Target, the resolvase/invertase-type recombinase catalytic domain-containing protein from Pedobacter: MKEEGKGLLAVGYARIGRSGDMRDLDRQAEQIYNFCQKHGIKLNLVLSEQGERGMSWKILEDILKESNRRLDMVVVAEMGNLSRDVGWLLLKQAEFESRYGVELISVRGSQLSVDKNGEMRMG

Starting binder, a 72-residue minibinder: MKNNLRFYIEAKEGDFDITIFADEDSKELILLLFKLLVKYKFKVEFKPKNKDDSKKVAEKYKKEFEKIKKEQ

Predicted complex (target, then binder):
């Protein structure tokens, strides 16, 4: 779906496990970039890290807080890159929406809903 | 193509990267990122991801980072 992304501003996040291949971080960033490009979403930067969610994620959350609602979305390649805890993901999506006006979405999940959260279909 | 800029930020449990897609409309967000990096007192190195135009973009943003660092 192409009409929903036009004019929107995004930040990306990528993460691999401690034993993961660094090329997977580049692949995630590329997937995020290609998704944003396809839908006319302006991708400003991608924060990435290897291991547990740490300083890159903290800096991302600080950016959302400090940007004064100027950002529209946070994009990940897959929600599993962020967390395997569905409850945490649902709470985080609600928090991002209510506190920052930001939609947390995934490239993979834009075509598949987890619970009812897949209401954000870009395609 | 787009110019990508990657940062290595010193941390106790390894490096993390920040890829910047150099775009005029994203400058405010990049400057905010730099203020946060200075606030947390990270040691930041600017490394171009590609060898073509990214070196020039990396130097541009390195100068902006140093300017913000001096203002602290």
């Amino acid at each position: 779906m192409k009409e929903e992304g036009k004019g929107l501003l995004a930040v990306g996040y990528a993460r691999i496990g401690r034993s993961g291949d660094m090329r997977d971080l580049d692949r995630q960033a590329e997937q995020i970039y290609n998704f944003c490009q396809k839908h006319g979403i302006k991708l400003n930067l991608v924060l990435s890290e290897q291991g547990e969610r740490g300083m890159s994620w903290k800096i991302l959350e600080d950016i959302l807080k400090e940007s004064n609602r100027r950002l529209d979305m946070v994009v990940v390649a897959e929600m599993g890159n962020l967390s395997r805890d569905v409850g945490w993901l649902l709470l985080k999506q609600a928090e991002f929406e209510s506190r920052y006006g930001v939609e947390l979405i995934s490239v993979r999940g834009s075509q598949l809903s987890v619970d009812k959260n897949g209401e954000m279909r870009m395609g | 193509m787009k110019n990508n800029l990657r940062f290595y930020i010193e941390a106790k449990e390894g490096d993390f990267d920040i890829t910047i897609f150099a775009d005029e409309d994203s400058k405010e967000l990049i400057l905010l990122l730099f203020k946060l990096l200075v606030k947390y007192k990270f040691k930041v190195e600017f490394k171009p991801k590609n060898k073509d135009d990214s070196k020039k973009v990396a130097e541009k943003y390195k100068k902006e980072f140093e300017k913000i660092k001096k203002e602290q």

The site combines a target strand, running from Leu45 to Gln50, with the helices and loops around it. The binder's second strand pairs with this stretch through backbone hydrogen bonds to target Asn44, Val46 and Ser48. On one side, the binder's first helix lies against the target helix carrying Lys58, Asp62, Ile63 and Glu66. On the other is a target helix bearing Asp26, Glu30 and Tyr33.

All structures and binding effects described here are inferred by computation rather than observed. Each step swaps one or two binder residues in the best design so far and is compared with that design.

Is Ile20Asn an upgrade?

Prediction: no, a downgrade. Binder Ile20 sits in the pairing strand and only grazes target Asn44 and Leu45. Asparagine does the same, while binder Leu29 loses its contact with Leu45. A polar amide probably suits the neighbourhood of a leucine less well, and it gains no hydrogen bond to the target in return. The starting design stays.

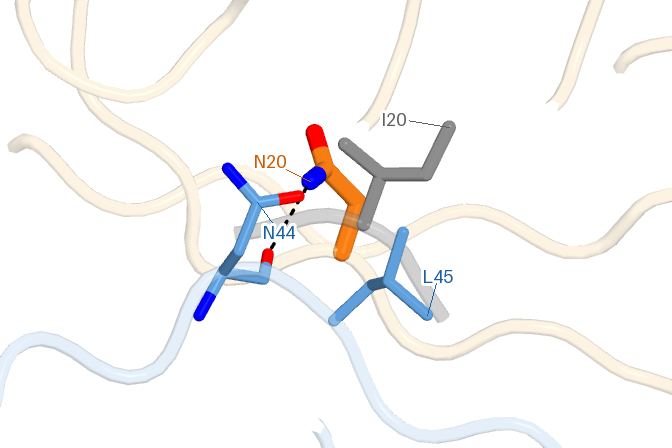
Ile20Asn beside target Asn44 and Leu45, with the old side chain in gray, the new one in orange and target residues in blue. Dashes in these pictures mark polar contacts in a single prediction; some don't hold up in repeat predictions, and the text doesn't count them.

Does Ile20Met make the binder bind the target better?

Prediction: no, binding stays about the same. The longer, flexible methionine rests against target Leu45, which isoleucine only brushes, but this brings no clear benefit. Together with the previous step, it suggests that position 20 prefers a hydrophobic side chain without being particular about its shape. Ile20 is kept.

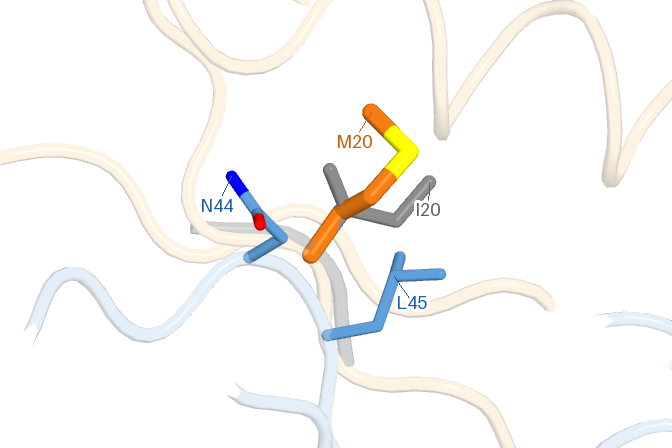
Ile20Met beside target Asn44 and Leu45.

Could you say whether Asp17Arg and Ile30Thr together are a favourable change?

Prediction: yes, favourable. At position 17 in the pairing strand, arginine keeps the backbone pairing with target Ser48 and forms a salt bridge with target Asp26, which aspartate's negative charge rules out. Binder Arg6 gives up its own bridge to Asp26 and pairs with target Glu30. In the first helix, Ile30 has no lasting target contact, whereas the Thr30 hydroxyl hydrogen-bonds to target Asn44. Binder Asp15 also extends the backbone pairing to target Gln50.

Both swaps make chemical sense, but they arrive together, so neither can claim the gain alone. Both are carried forward in the best design so far.

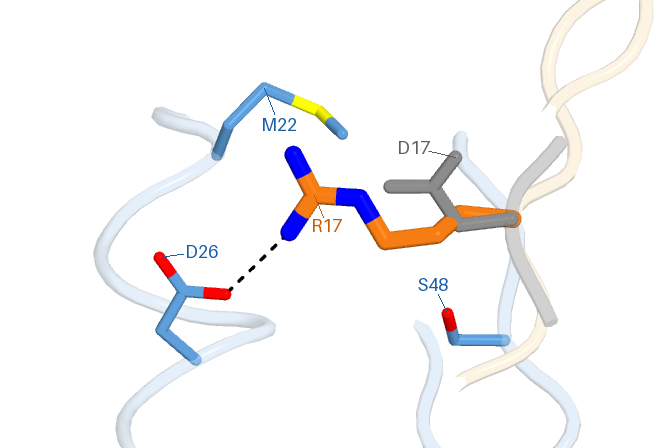
Asp17Arg with target Met22, Asp26 and Ser48.

Which way does affinity move with Arg17Leu?

Prediction: downward. Leucine finds a hydrophobic partner in target Met22, but the salt bridge to Asp26 disappears, along with the backbone hydrogen bond to Ser48. The new contact apparently cannot repay those losses, and Arg17 stays.

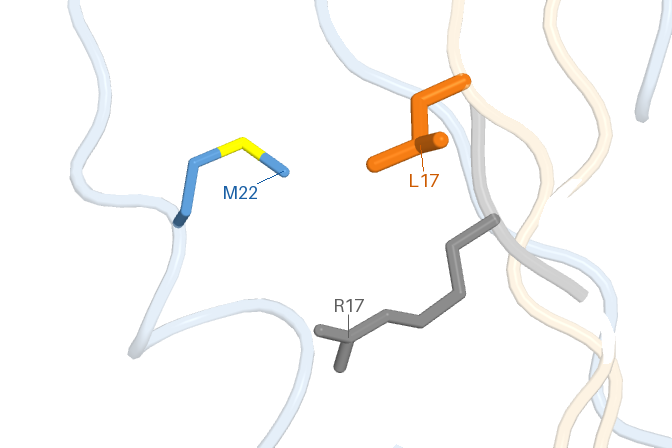
Arg17Leu near target Met22, with the old binder laid onto the new pose.

Is the pair Asn3Asp and Leu32Gln an upgrade?

Prediction: no, a large downgrade. Binder Asn3, in the opening loop, only skims target Tyr33, and aspartate has no lasting contact there. Binder Leu32, in the first helix, lies against target Ile63 and Glu66. Glutamine hydrogen-bonds to the backbone of both and still leans on Glu66, but no longer packs against Ile63.

Trading hydrophobic packing for polar contacts is a plausible cause, since an amide must shed water to make its new bonds. The two swaps are not tested separately, however, and neither is kept.

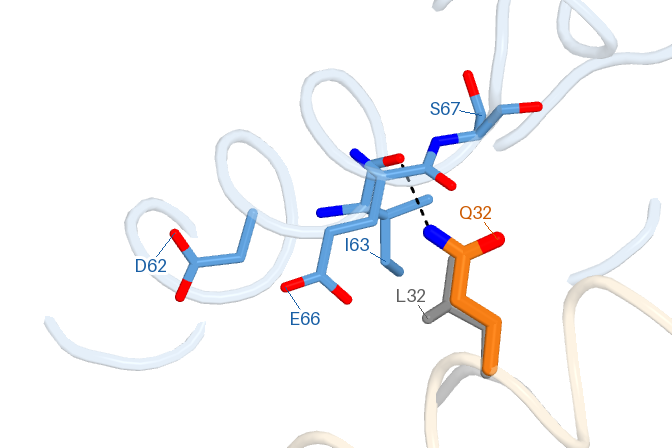
Leu32Gln with target Asp62, Ile63, Glu66 and Ser67.

Does Leu29Tyr improve binding?

Prediction: no, it binds worse. Binder Leu29, early in the first helix, sits against target Leu9 and Asn44. Tyrosine keeps both and reaches Leu71 too, but its neighbours suffer: binder Ser26 loses a hydrogen bond to Asn44, and binder Glu28 stops packing against target Arg70. The ring may be too bulky to fit without displacing them. The swap is dropped.

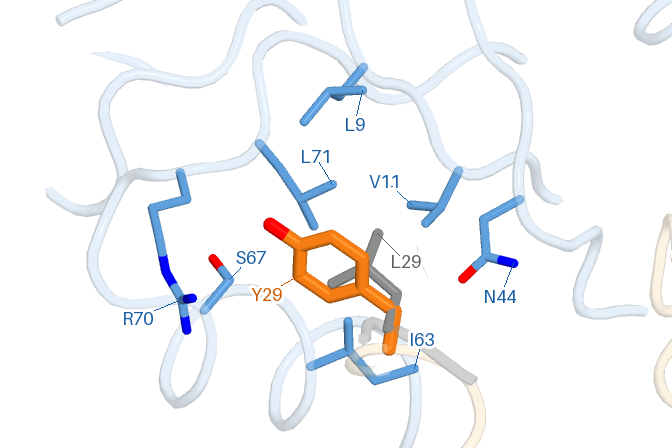
Leu29Tyr among target Leu9, Val11, Asn44, Ile63, Ser67, Arg70 and Leu71.

Would Leu37Val be a favourable change?

Prediction: no, unfavourable. Binder Leu37, further along the same helix, just reaches target Ile59, and the shorter valine falls out of steady contact. So light a touch hardly explains the result. Valine is also less suited to helices than leucine, so some of the cost may lie within the binder. Leu37 stays.

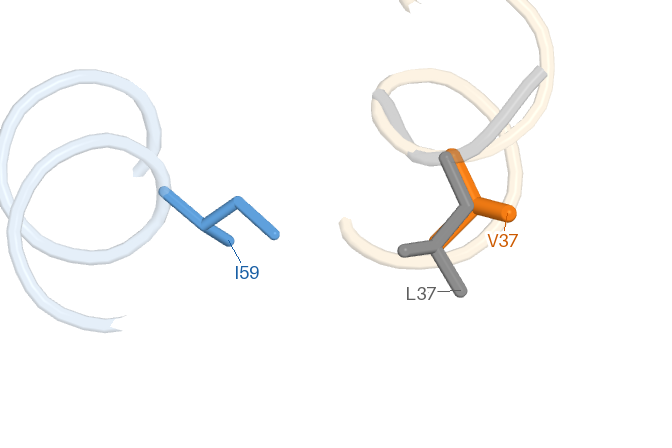
Leu37Val near target Ile59.

In which direction does Arg17Phe take the affinity?

Prediction: downward. Phenylalanine preserves the backbone bond to target Ser48 and lays its ring against Met22, Leu25 and Ser48, but it cannot form the salt bridge to Asp26. Because the strand pairing survives this time, the result points more directly to the value of the positive charge. Arg17 is retained.

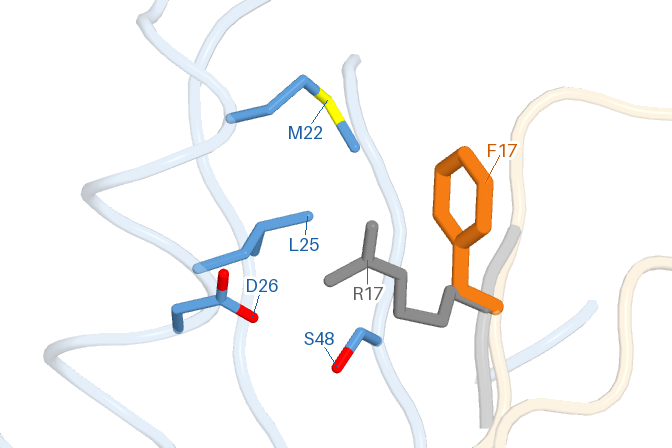
Arg17Phe with target Met22, Leu25, Asp26 and Ser48.

Is Arg6Gly an upgrade?

Prediction: no, a downgrade. Binder Arg6 reaches from the first strand to make its salt bridge with target Glu30. Glycine has no side chain to offer and loses steady contact with the target. Its flexibility may also loosen the strand, so the loss could reflect both charge and structure. Arg6 stays.

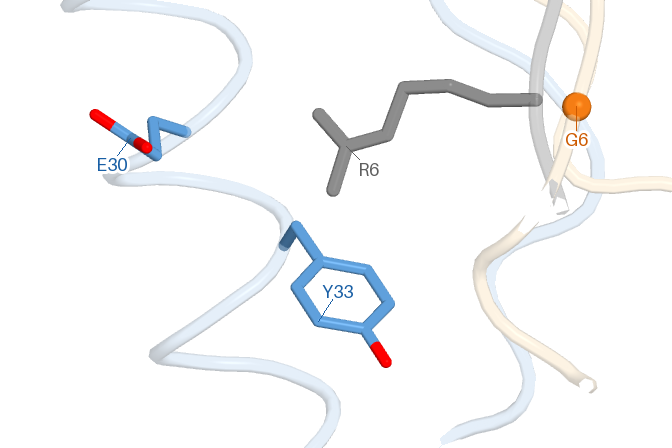
Arg6Gly with target Glu30 and Tyr33.

Does Tyr40Met make for tighter binding?

Prediction: no, binding weakens. Binder Tyr40, at the far end of the first helix, does two jobs: it packs against target Met55 and Lys58, and it hydrogen-bonds to Lys58 and Asp62. Methionine packs against Lys58 and Ile59 but makes neither hydrogen bond. This partly charged patch seems to suit a ring with a polar tip, and the tyrosine is kept.

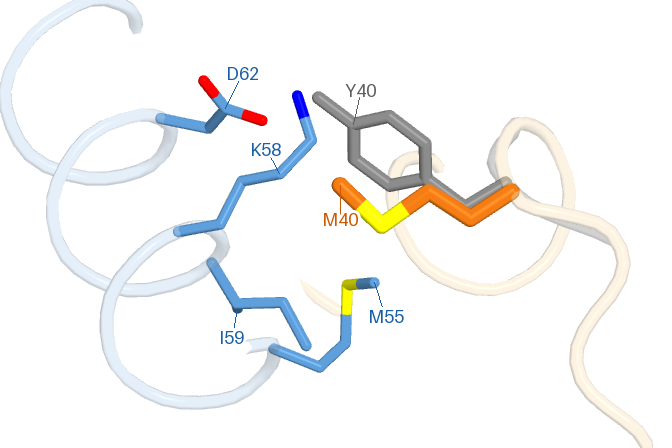
Tyr40Met with target Met55, Lys58, Ile59 and Asp62.

Could you say whether Lys2Val with Arg17Tyr is favourable?

Prediction: no, unfavourable. Binder Lys2, in the opening loop, brushes target Tyr33 and Gln37, and valine brushes only Tyr33. The bigger change is at position 17, where tyrosine holds no steady contact, giving up both the Asp26 salt bridge and the Ser48 backbone bond. That agrees with the other replacements of Arg17, though Val2 could contribute. Neither swap is carried forward.

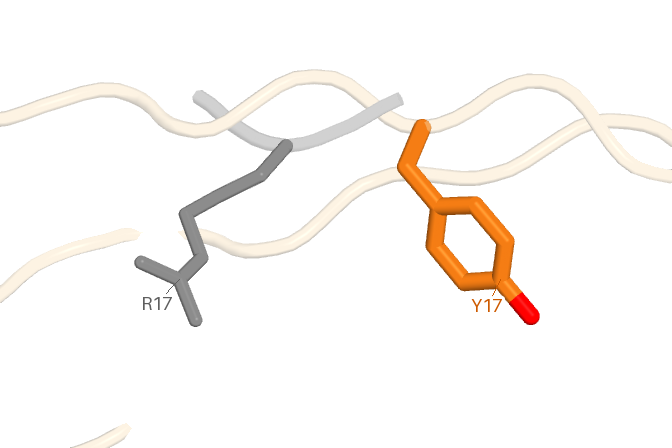
Arg17Tyr, with the old binder laid onto the new pose and no target residue close enough to be drawn.

Which way does affinity move with Leu32Lys and Leu37Glu?

Prediction: sharply downward. Two leucines of the binder's first helix become charged, and the binder shifts on the target. Lys32 leaves target Ile63 and Glu66 and merely grazes Asn44, while Glu37 loses the light touch on Ile59. Binder Phe21 also loses its backbone bond to Asn44 and its packing on Asn44 and Leu45.

A new salt bridge from binder Lys39 to target Glu66 does not rescue the design. Charges are probably hard to accommodate against this hydrophobic surface, although the blame cannot be divided between the swaps. Both leucines stay.

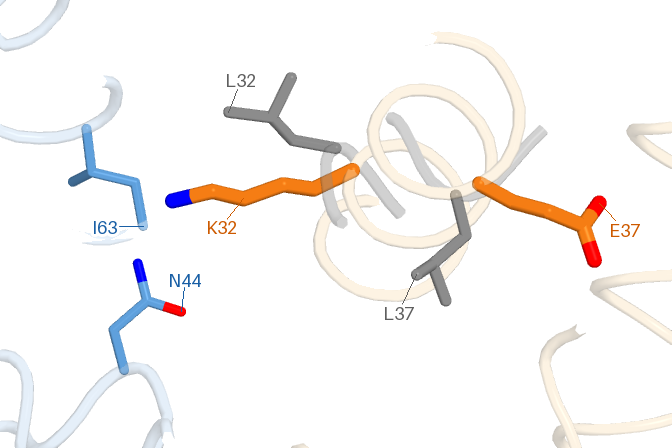
Leu32Lys and Leu37Glu with target Asn44 and Ile63, the old binder laid onto the new pose.

Is Leu29Ile an upgrade?

Prediction: yes, a large upgrade. Where leucine touches target Leu9 and Asn44, isoleucine packs against Asn44, Arg70 and Leu71. Binder Ser26 now meets Leu9, binder Leu32 gains target Ser67, and binder Arg17 adds target Met22 while keeping its salt bridge.

The two side chains are the same size, but isoleucine branches closer to the backbone, so shape is the likely explanation. Reaching Leu71 cannot be the whole story, because tyrosine does that too. Isoleucine seems to fit while leaving room for its neighbours. Ile29 joins Arg17 and Thr30 in the best design so far.

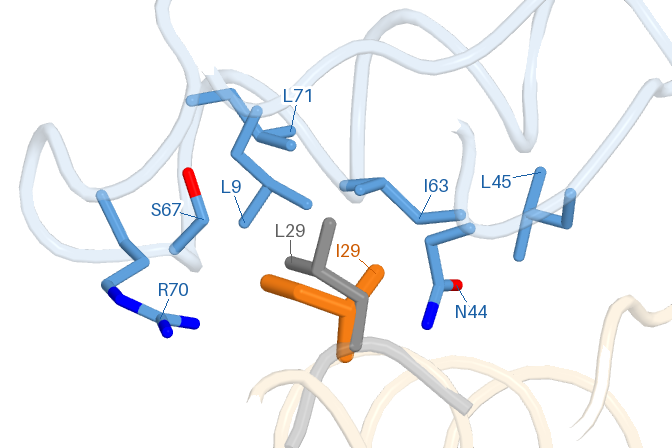
Leu29Ile among target Leu9, Asn44, Leu45, Ile63, Ser67, Arg70 and Leu71.

Do Arg17Glu and Ser26Thr together make the binder bind better?

Prediction: no, it binds far worse. Glu17 keeps the backbone bond to target Ser48, but it loses Met22 and puts a negative charge close to target Asp26, turning attraction into repulsion. In the loop before the first helix, binder Ser26 touches target Leu9 and hydrogen-bonds to Asn44. Threonine rests against target Lys42 and Asn44 without those hydrogen bonds. Either change could hurt, and both are discarded.

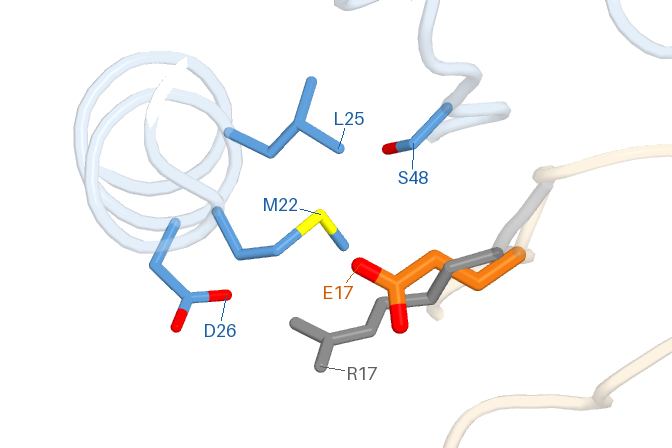
Arg17Glu with target Met22, Leu25, Asp26 and Ser48.

Is Phe21Ser favourable for binding?

Prediction: no, strongly unfavourable. From the end of the pairing strand, binder Phe21 packs against target Tyr33, Leu43, Asn44 and Leu45. Serine keeps the backbone bond and some contact with Asn44 but is too small to reach the rest. Binder Asn3 and Leu5 come up against Tyr33, while binder Arg6 loses its bridge to Glu30. The ring appears to be an anchor that backbone pairing cannot replace, so Phe21 stays.

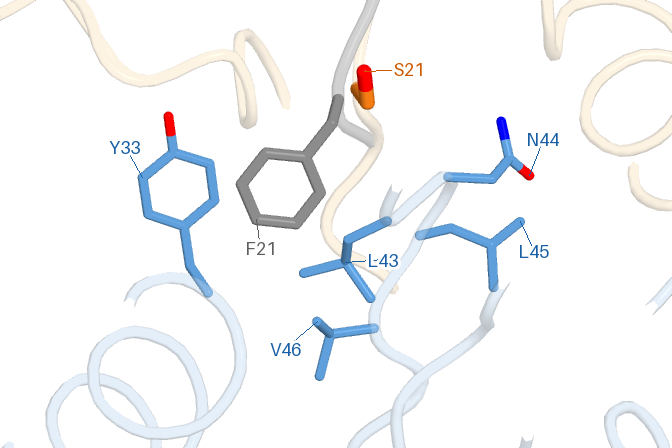
Phe21Ser with target Tyr33, Leu43, Asn44, Leu45 and Val46.

Where does the affinity go with Ala58Val?

Prediction: downward. Position 58 lies in the binder's second helix, and neither residue holds a contact with the target. Elsewhere, binder Ile29 and Asp25 lose contacts with target Arg70, and binder Arg17 loses Met22. The contacts do not reveal why a remote swap does this, though the bulkier valine might disturb the binder's own packing. Ala58 is kept.

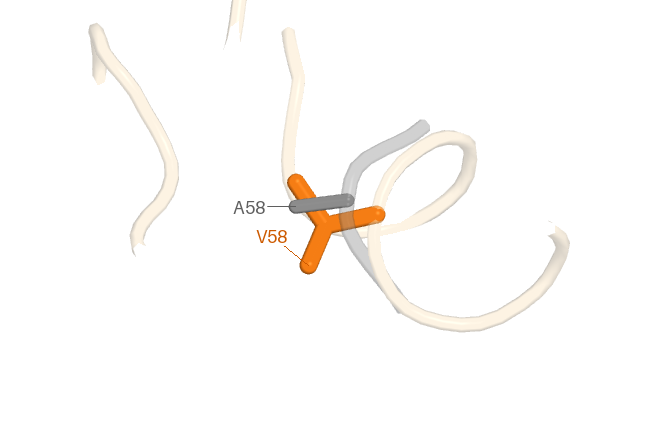
Ala58Val, with no target residue close enough to be drawn.

The best design overall carries Asp17Arg, Leu29Ile and Ile30Thr. It is predicted to bind far better than the starting binder, and its interface is modelled with confidence.

Final binder: MKNNLRFYIEAKEGDFRITIFADEDSKEITLLLFKLLVKYKFKVEFKPKNKDDSKKVAEKYKKEFEKIKKEQ

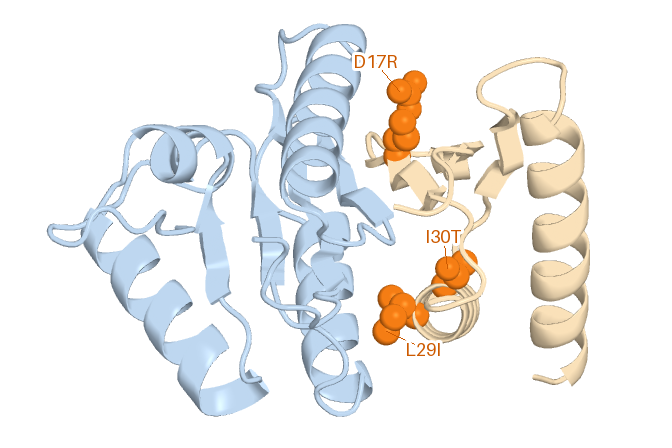
The whole final complex, with the target in pale blue, the binder in pale orange and the side chains that differ from the start as orange spheres.

The predictions favour a binder that pairs a strand with the target's backbone at Asn44, Val46, Ser48 and Gln50. That strand does best with a large aromatic residue at position 21, against target Tyr33, Leu43 and Leu45, and a hydrophobic one at position 20. Arginines at binder positions 17 and 6 answer the target's acidic Asp26 and Glu30.

Along the binder's first helix, the predictions favour isoleucine at 29 against target Arg70 and Leu71, leucine at 32 against Ile63, leucine at 37, and tyrosine at 40 to hydrogen-bond with Lys58 and Asp62. The small hydroxyl-bearing residues at binder positions 26 and 30 suit target Asn44, though neither is tested alone.

The changes to avoid, by the same predictions, are a neutral or negative residue at 17, a small one at 21, a bulky ring at 29, and polar or charged residues on the helix's hydrophobic face. Even positions away from the target, such as 58, deserve care.